Tuning a minibinder against a SpoIIAA-like protein

The target was a SpoIIAA-like protein from Pontibacter.

Target sequence: MVYFQTDYLLLEYHAASHVLLSQWYGKCSSLQYRQALIRLIRLARELGAPYTITDSRLLSPLDPDDLAWTRDVYVQAFSQLPLKRFASLNPFDPAASRQIQQVFASRPHPLPFETREFDDLTSAYDWLTSEE

Starting binder sequence: HNLTPKEKREKADAEIISYSIAWIFFIIIMLPINADKAAKTVEDLIKAIAKHPKDKLLRKARKKLKKILKLVQKGDPQAKKDLEKLAKEIPAAQ

The predicted pose of the binder on its target:
């Protein structure tokens, strides 16, 4: 089921496999960016989704203020989600990739759920759903 | 295609109205996690709404958020109740 679709984000829940997929495209305004992440938190909590994929491959670099907000505010809320596994696909853009790395490297503690990076959606999906 | 300045402003007003409930929900979630960051998020929402001075609904919401900010800063549990009420009022006013 597609819960949110814009030029910059597809947010889709795969009910049979319990996977919440977010796919990011290009750049949007700071308001659009932050509200999209807030929508993701709300949706993940309402669905009780144990698995999530963040596909950032086509994400453009963030403005510095949005990067700081993501690092200092958003990730704290994200870490409180009752996830079992989180799969991430890193941006192709080198500047965007460094920003995502900075967000997670600045954390005082690792995420409280399993986290892995992948190069493609199929591998990420297979890992998320491979639970015995 | 190009939007007129009026059409751009109306689209921007509709976007912030459409998303205000999500922002308020996030503030409610953040209150027990980190009250200081919840207060900062209230301040950020007030600033975002202030960029839309001609919208009556957003002006009303901004006034209420300023009062709520003081409650959050004091650690007053009324802050959550007022945020929940505001989240219901915004859709009803549309």
């Amino acid at each position: 089921m597609v819960y949110f679709q814009t030029d910059y984000l597809l947010l889709e829940y795969h009910a049979a496999s319990h996977v919440l997929l977010s796919q990011w495209y290009g750049k949007c305004s700071s308001l659009q960016y932050r509200q999209a992440l807030i929508r993701l938190i709300r949706l993940a909590r309402e669905l009780g989704a144990p698995y999530t994929i963040t596909d950032s491959r086509l994400l453009s670099p963030l403005d510095p203020d949005d990067l700081a907000w993501t690092r200092d505010v958003y990730v704290q809320a994200f870490s409180q989600l009752p996830l079992k596994r989180f799969a991430s696909l890193n941006p192709f853009d080198p500047a965007a990739s460094r920003q995502i790395q900075q967000v997670f490297a600045s954390r005082p503690h690792p995420l409280p759920f399993e986290t892995r990076e992948f190069d493609d959606l199929t591998s990420a999906y297979d890992w998320l759903t491979s639970e015995e | 295609h190009n939007l007129t300045p009026k059409e751009k402003r109306e689209k921007a007003d509709a976007e912030i109205i459409s998303y205000s409930i999500a922002w308020i929900f996030f503030i409610i979630i953040m209150l027990p996690i980190n009250a200081d960051k919840a207060a900062k998020t209230v301040e950020d929402l007030i600033k975002a709404i202030a960029k839309h001075p001609k919208d009556k609904l957003l002006r009303k919401a901004r006034k209420k958020l300023k009062k709520i900010l003081k409650l959050v800063q004091k650690g007053d549990p009324q802050a959550k109740k007022d945020l929940e009420k505001l989240a219901k009022e915004i859709p009803a006013a549309q």

Every structure and every verdict on binding here came from computation, with nothing measured in the lab.

The first step put methionine in place of Ile33 in the binder's first helix, and it scored below the starting design. Neither version had a reliable modelled position on the target, so there were no contacts to explain the drop. The start remained the baseline, the best design so far and the one to which each new mutation was applied.

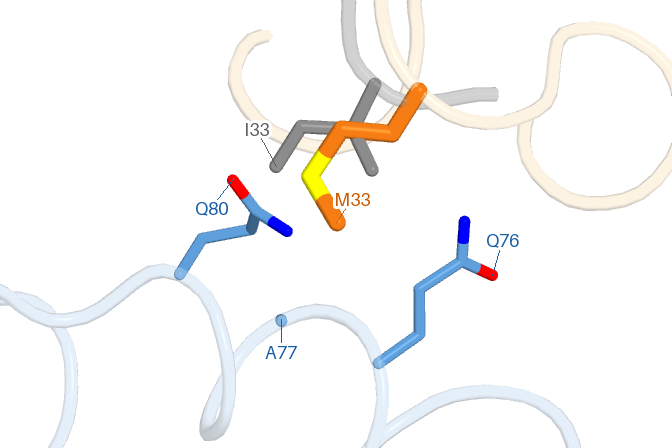
Methionine (orange) in place of the binder's Ile33 (gray), with target residues Gln76, Ala77 and Gln80 in blue. Throughout, dashed lines are the polar contacts of just the one model drawn; a bond that most other predictions lack is treated as absent in the text.

Lysine in place of Trp23, in the same helix, made predicted binding weaker. This traded a broad aromatic ring for a flexible, charged chain, but with the binder's placement still uncertain, the loss could not be tied to any contact. Tryptophan stayed.

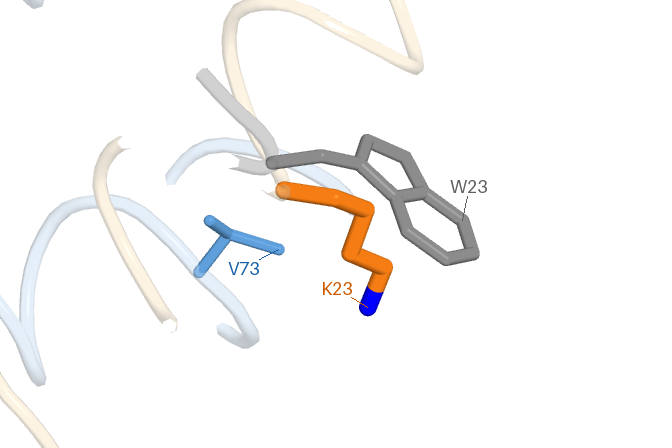
Lysine in place of Trp23, with target Val73 and the old binder overlaid on the new pose.

With tyrosine in place of Met30, also in the first helix, the design scored below the baseline. The complex was again too uncertain to show what the larger, stiffer side chain did, and the mutation was dropped.

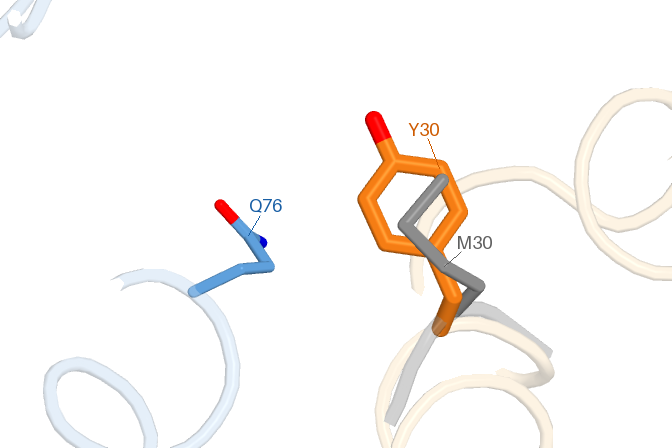
Tyrosine in place of Met30, with target Gln76 and the old binder overlaid on the new pose.

Phenylalanine in place of Asn34, in the loop after the first helix, was expected to give a weaker binder. A greasy ring replaced a small polar group without settling how the proteins met, so the cause was unclear and asparagine was retained.

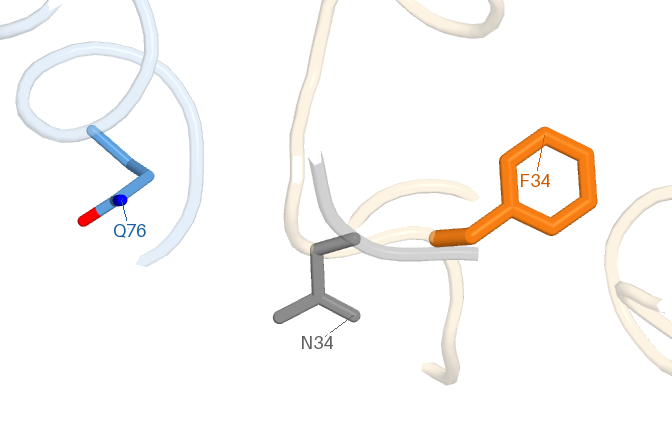
Phenylalanine in place of Asn34, with target Gln76.

Next came glutamine in place of Phe25 in the first helix, and predicted binding was stronger. The binder now took up a well-defined position, with Gln25 lying against the target's Arg42 and forming a hydrogen bond to it. Glutamine's amide oxygen can accept a hydrogen bond from arginine, which plausibly suited this spot better than a nonpolar ring. This design became the baseline.

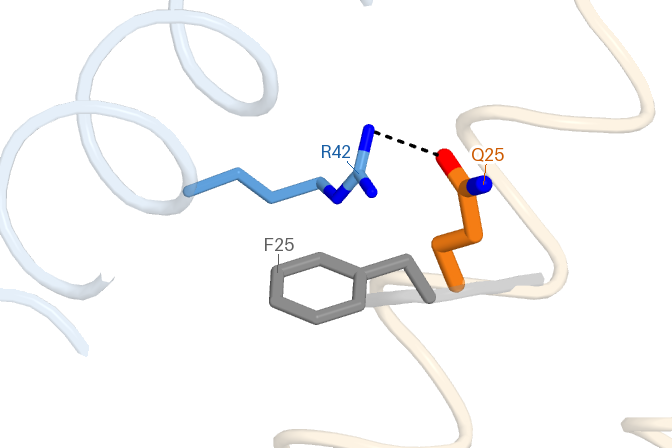
Glutamine in place of Phe25, with target Arg42.

Histidine in place of Tyr19 scored far below the new baseline. From the first helix, the tyrosine had rested against the target's Leu31, Gln32 and Gln35, whereas the histidine variant had no dependable placement. The smaller, more polar ring may have covered that patch poorly. Tyrosine was kept.

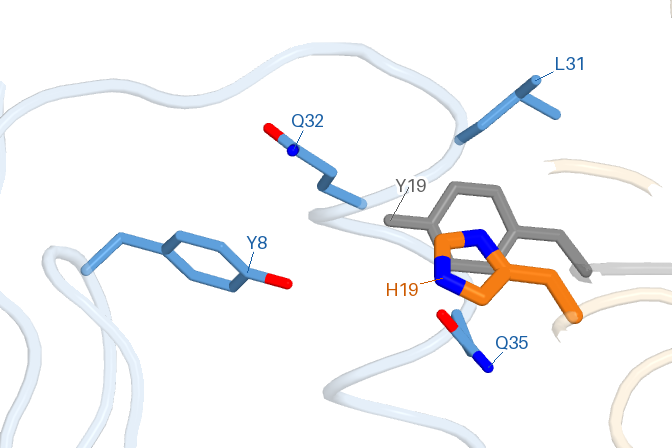
Histidine in place of Tyr19, with target Tyr8, Leu31, Gln32 and Gln35.

Serine in place of Thr41, in the binder's second helix, made predicted binding much stronger. Both side chains only grazed the target's Val73, and the contact changes lay elsewhere. The binder's Ala22 and Trp23 gained packing against the target's Ile38 and Trp69, respectively, while its Ile16 eased away from target Leu31 and its Tyr19 from target Gln32. Removing threonine's methyl group may have let the helices settle differently against the target. Ser41 joined Gln25 in the baseline.

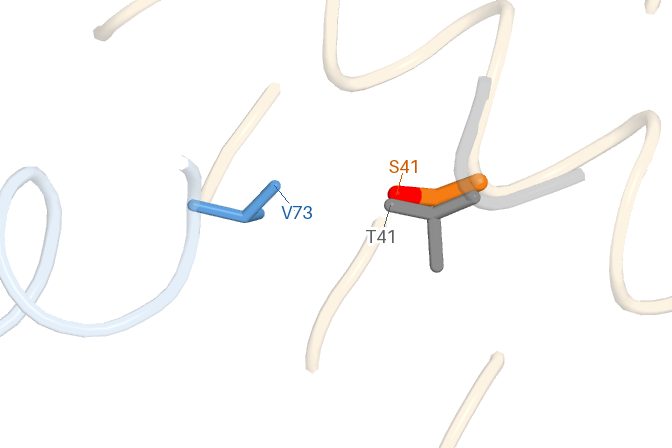
Serine in place of Thr41, with target Val73.

Methionine in place of Ile16, in the first helix, scored below the baseline. Either residue made only glancing contact with the target's Leu31. Elsewhere, the target's Arg34 lost its contact with the binder's Trp23 and gained one with Tyr19, an exchange that did not obviously explain the decline. Isoleucine stayed.

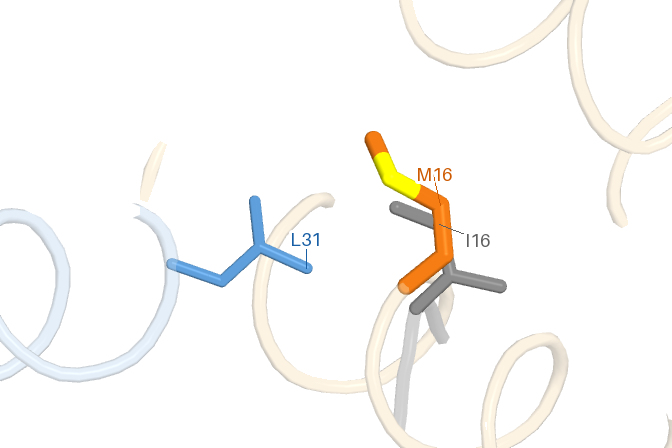
Methionine in place of Ile16, with target Leu31.

Asparagine in place of Asp44, in the second helix, was expected to make a much weaker binder. Neither residue touched the target consistently, so direct contacts offered no explanation. The negative charge may have mattered within the lysine-rich binder itself, and aspartate was retained.

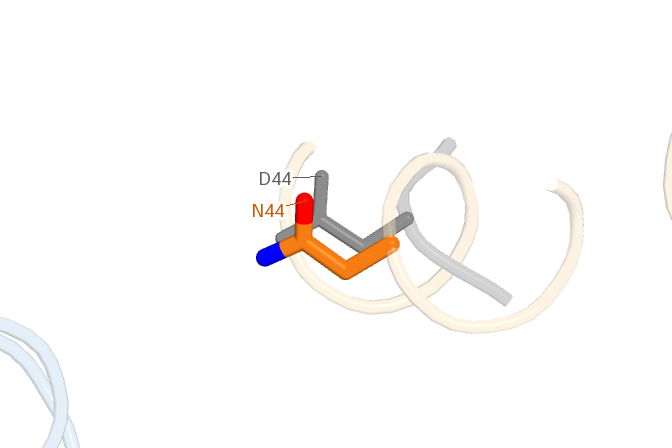
Asparagine in place of Asp44, with no target residue near enough to be drawn.

With valine in place of Tyr19, predicted binding was far weaker. Valine kept the contact with target Leu31 and added Gln35, and the binder's Ile16 also came to rest on Leu31. Further along the helix, however, Ala22 lost the target's Ile38, and Trp23 lost both Ile38 and Trp69. The short, branched side chain seemed to gain local contact at the expense of the hydrophobic middle of the interface. The mutation was discarded.

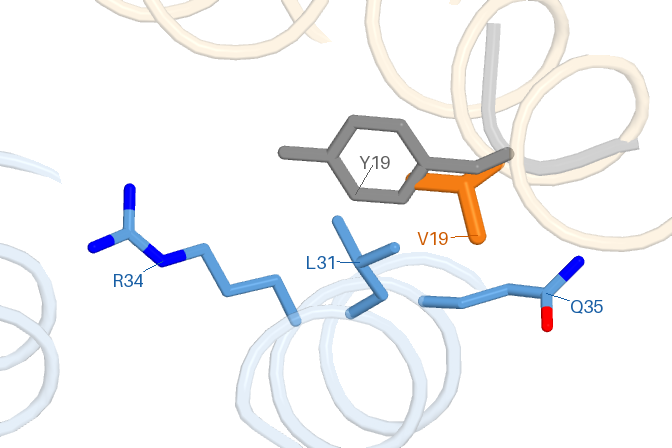
Valine in place of Tyr19, with target Leu31, Arg34 and Gln35.

The next step paired valine in place of Tyr19 with glutamate in place of Gln25, and it scored far below the baseline. Valine again met target Leu31 and Gln35, while Glu25 replaced the hydrogen bond to target Arg42 with a salt bridge. The binder's Lys37 gained packing against target Asp72, but its Ala22, Trp23 and Phe26 lost the target's Ile38, Trp69 and Tyr74, respectively. Valine alone had already done badly, so the result showed only that the salt bridge did not rescue it. Neither mutation was kept.

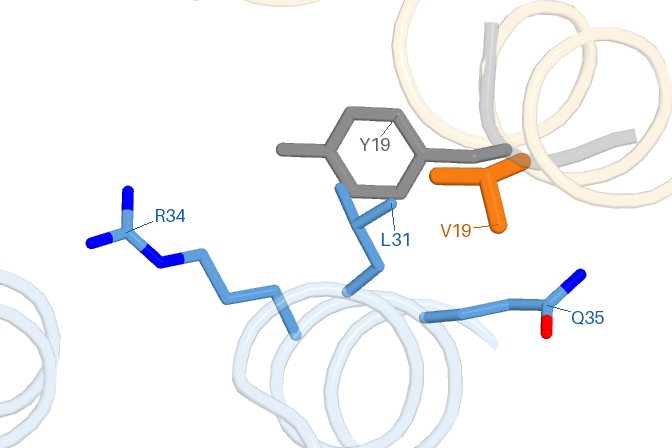
Valine in place of Tyr19 in the double mutant, with target Leu31, Arg34 and Gln35.

Valine in place of Ile29, in the first helix, sharply weakened predicted binding. Isoleucine had leaned on the target's Arg45, and with one carbon fewer the binder no longer docked convincingly. Arginine has a nonpolar stalk beneath its charged tip, and valine may have been too short to reach it. Ile29 stayed.

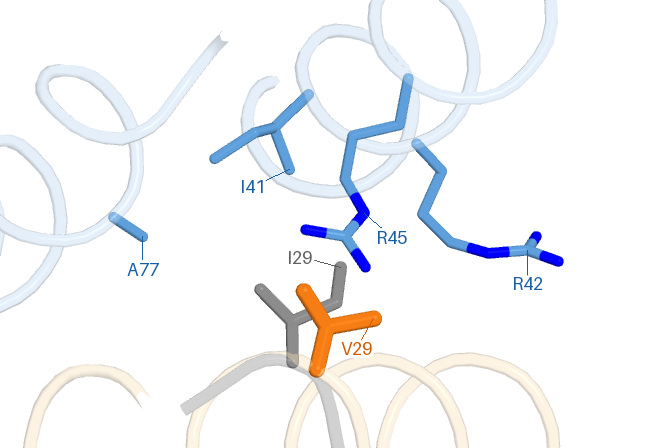
Valine in place of Ile29, overlaid on the earlier design's pose, with target Ile41, Arg42, Arg45 and Ala77.

Glutamate in place of Gln25, together with arginine in place of Asn34, was expected to give a far weaker binder. In the baseline, these positions had formed hydrogen bonds to the target's Arg42 and Gln76, respectively. The variant gave no trustworthy arrangement to compare, and since both polar contacts were altered at once, neither mutation could take the blame alone. Both were dropped.

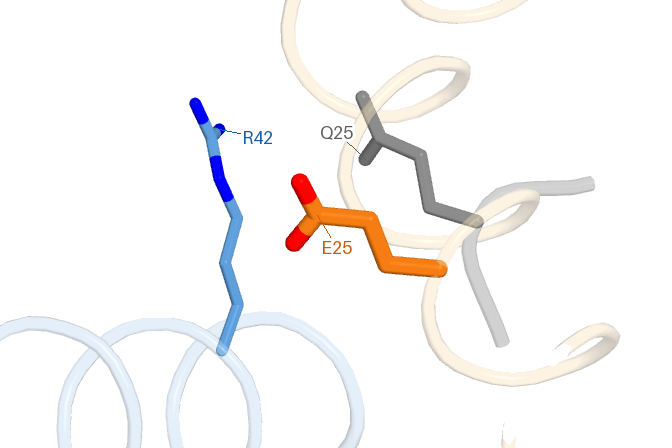
Glutamate in place of Gln25, with target Arg42.

Tyrosine in place of Ser41 scored far below the baseline. Serine had just brushed the target's Val73, and with tyrosine the binder's position became uncertain. A large, rigid ring probably did not fit there, and serine was retained.

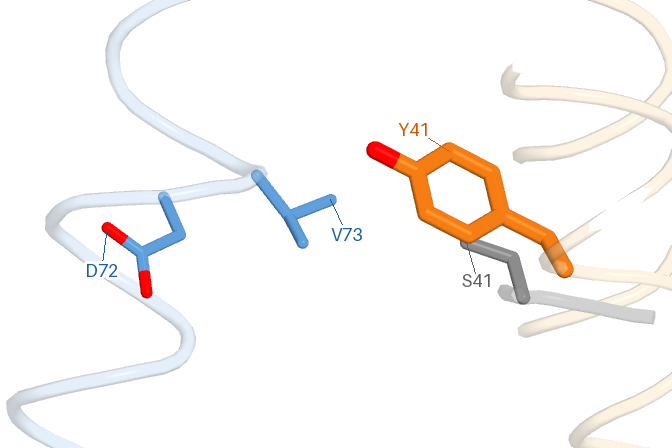
Tyrosine in place of Ser41, with target Asp72 and Val73.

Combining phenylalanine in place of Tyr19 with glutamate in place of Lys37 left predicted binding much weaker. Tyr19 had sat against target Leu31, while Lys37, in the second helix, had donated hydrogen bonds to the target's Gln76 and the backbone of its Asp72. The variant could not be placed reliably. Glutamate cannot normally donate those bonds and might have been repelled by Asp72, but losing tyrosine's hydroxyl could also have mattered. The baseline stood.

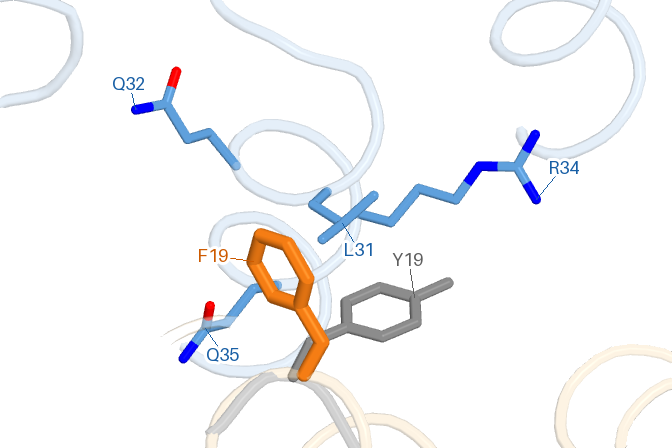
Phenylalanine in place of Tyr19, overlaid on the earlier design's pose, with target Leu31, Gln32, Arg34 and Gln35.

Leucine in place of Ser41 scored about level with the baseline. It made fuller contact with target Val73 than serine had, to no clear benefit, so serine stayed. Small size was therefore unlikely to be the whole story here. Perhaps threonine's branch close to the backbone was awkward in this helix, while leucine, which branches further out, avoided that problem without tyrosine's bulk.

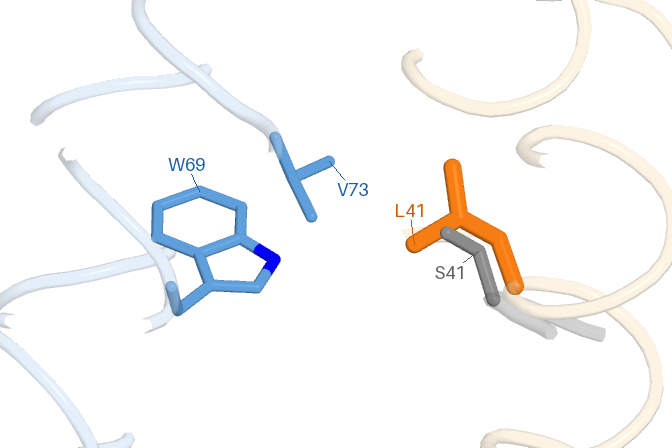
Leucine in place of Ser41, with target Trp69 and Val73.

Methionine in place of Trp23, along with aspartate in place of Asn34, made predicted binding stronger. Met23 kept tryptophan's contacts with the target's Ile38 and Trp69 but gave up Arg34, which the binder's Tyr19 picked up. Asp34, like asparagine before it, lay against target Gln76 and hydrogen-bonded to it. Flexible methionine may have fitted the hydrophobic patch more easily, or aspartate may have been the better hydrogen bond acceptor, but neither was tested alone. Both were carried forward.

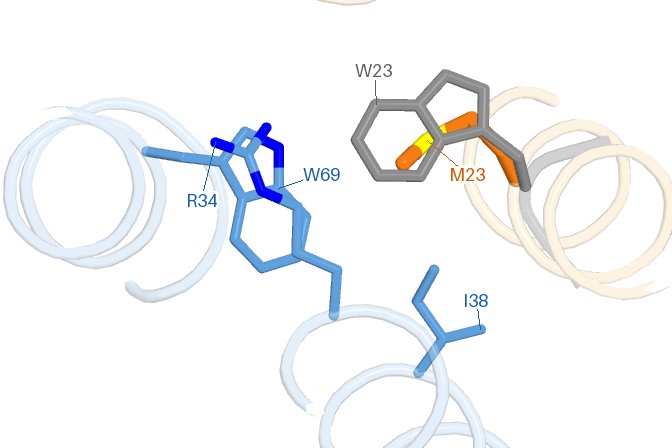
Methionine in place of Trp23, with target Arg34, Ile38 and Trp69.

That design was the best overall. With Met23, Gln25, Asp34 and Ser41, it scored far above the start and had a confidently modelled interface.

Final binder sequence: HNLTPKEKREKADAEIISYSIAMIQFIIIMLPIDADKAAKSVEDLIKAIAKHPKDKLLRKARKKLKKILKLVQKGDPQAKKDLEKLAKEIPAAQ

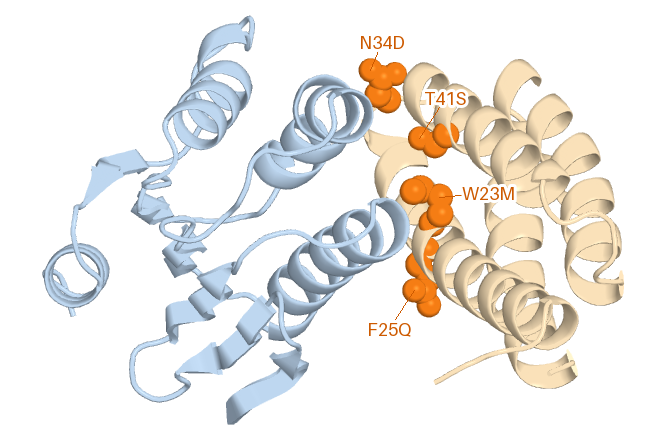
The final complex, with the target in pale blue, the binder in pale orange and the side chains that differ from the start as orange spheres.

Against this target, the predictions favored a binder helix with a largely hydrophobic face. At its center, Phe26 met the target's Ile38, Trp69, Val73, Tyr74 and Ala77, helped by the binder's Ala22, Met23 and Met30, although positions 22 and 26 were never varied. Tyrosine was preferred at binder position 19, against target Leu31, Arg34 and Gln35. Isoleucine was preferred at 29, against target Arg45, and at 33, against target Gln76, Ala77 and Gln80.

Around that face, the best-scoring design supplied polar partners: Ser18 for the target's Gln35, Gln25 for its Arg42, a short hydrogen bond acceptor at 34 for its Gln76, and Lys37 as a donor to Gln76 and the Asp72 backbone. Binder positions with little or no target contact counted too, with serine or leucine favored at 41 and aspartate at 44.

The predictions argued most strongly against smaller side chains at binder positions 19 and 29, threonine or tyrosine at 41, and asparagine at 44. Methionine at 16 or 33, lysine at 23, tyrosine at 30 and phenylalanine at 34 also scored lower. Glutamate at 25 or 37, arginine at 34 and phenylalanine at 19 appeared only in poorly scoring pairs, so their individual effects remained open.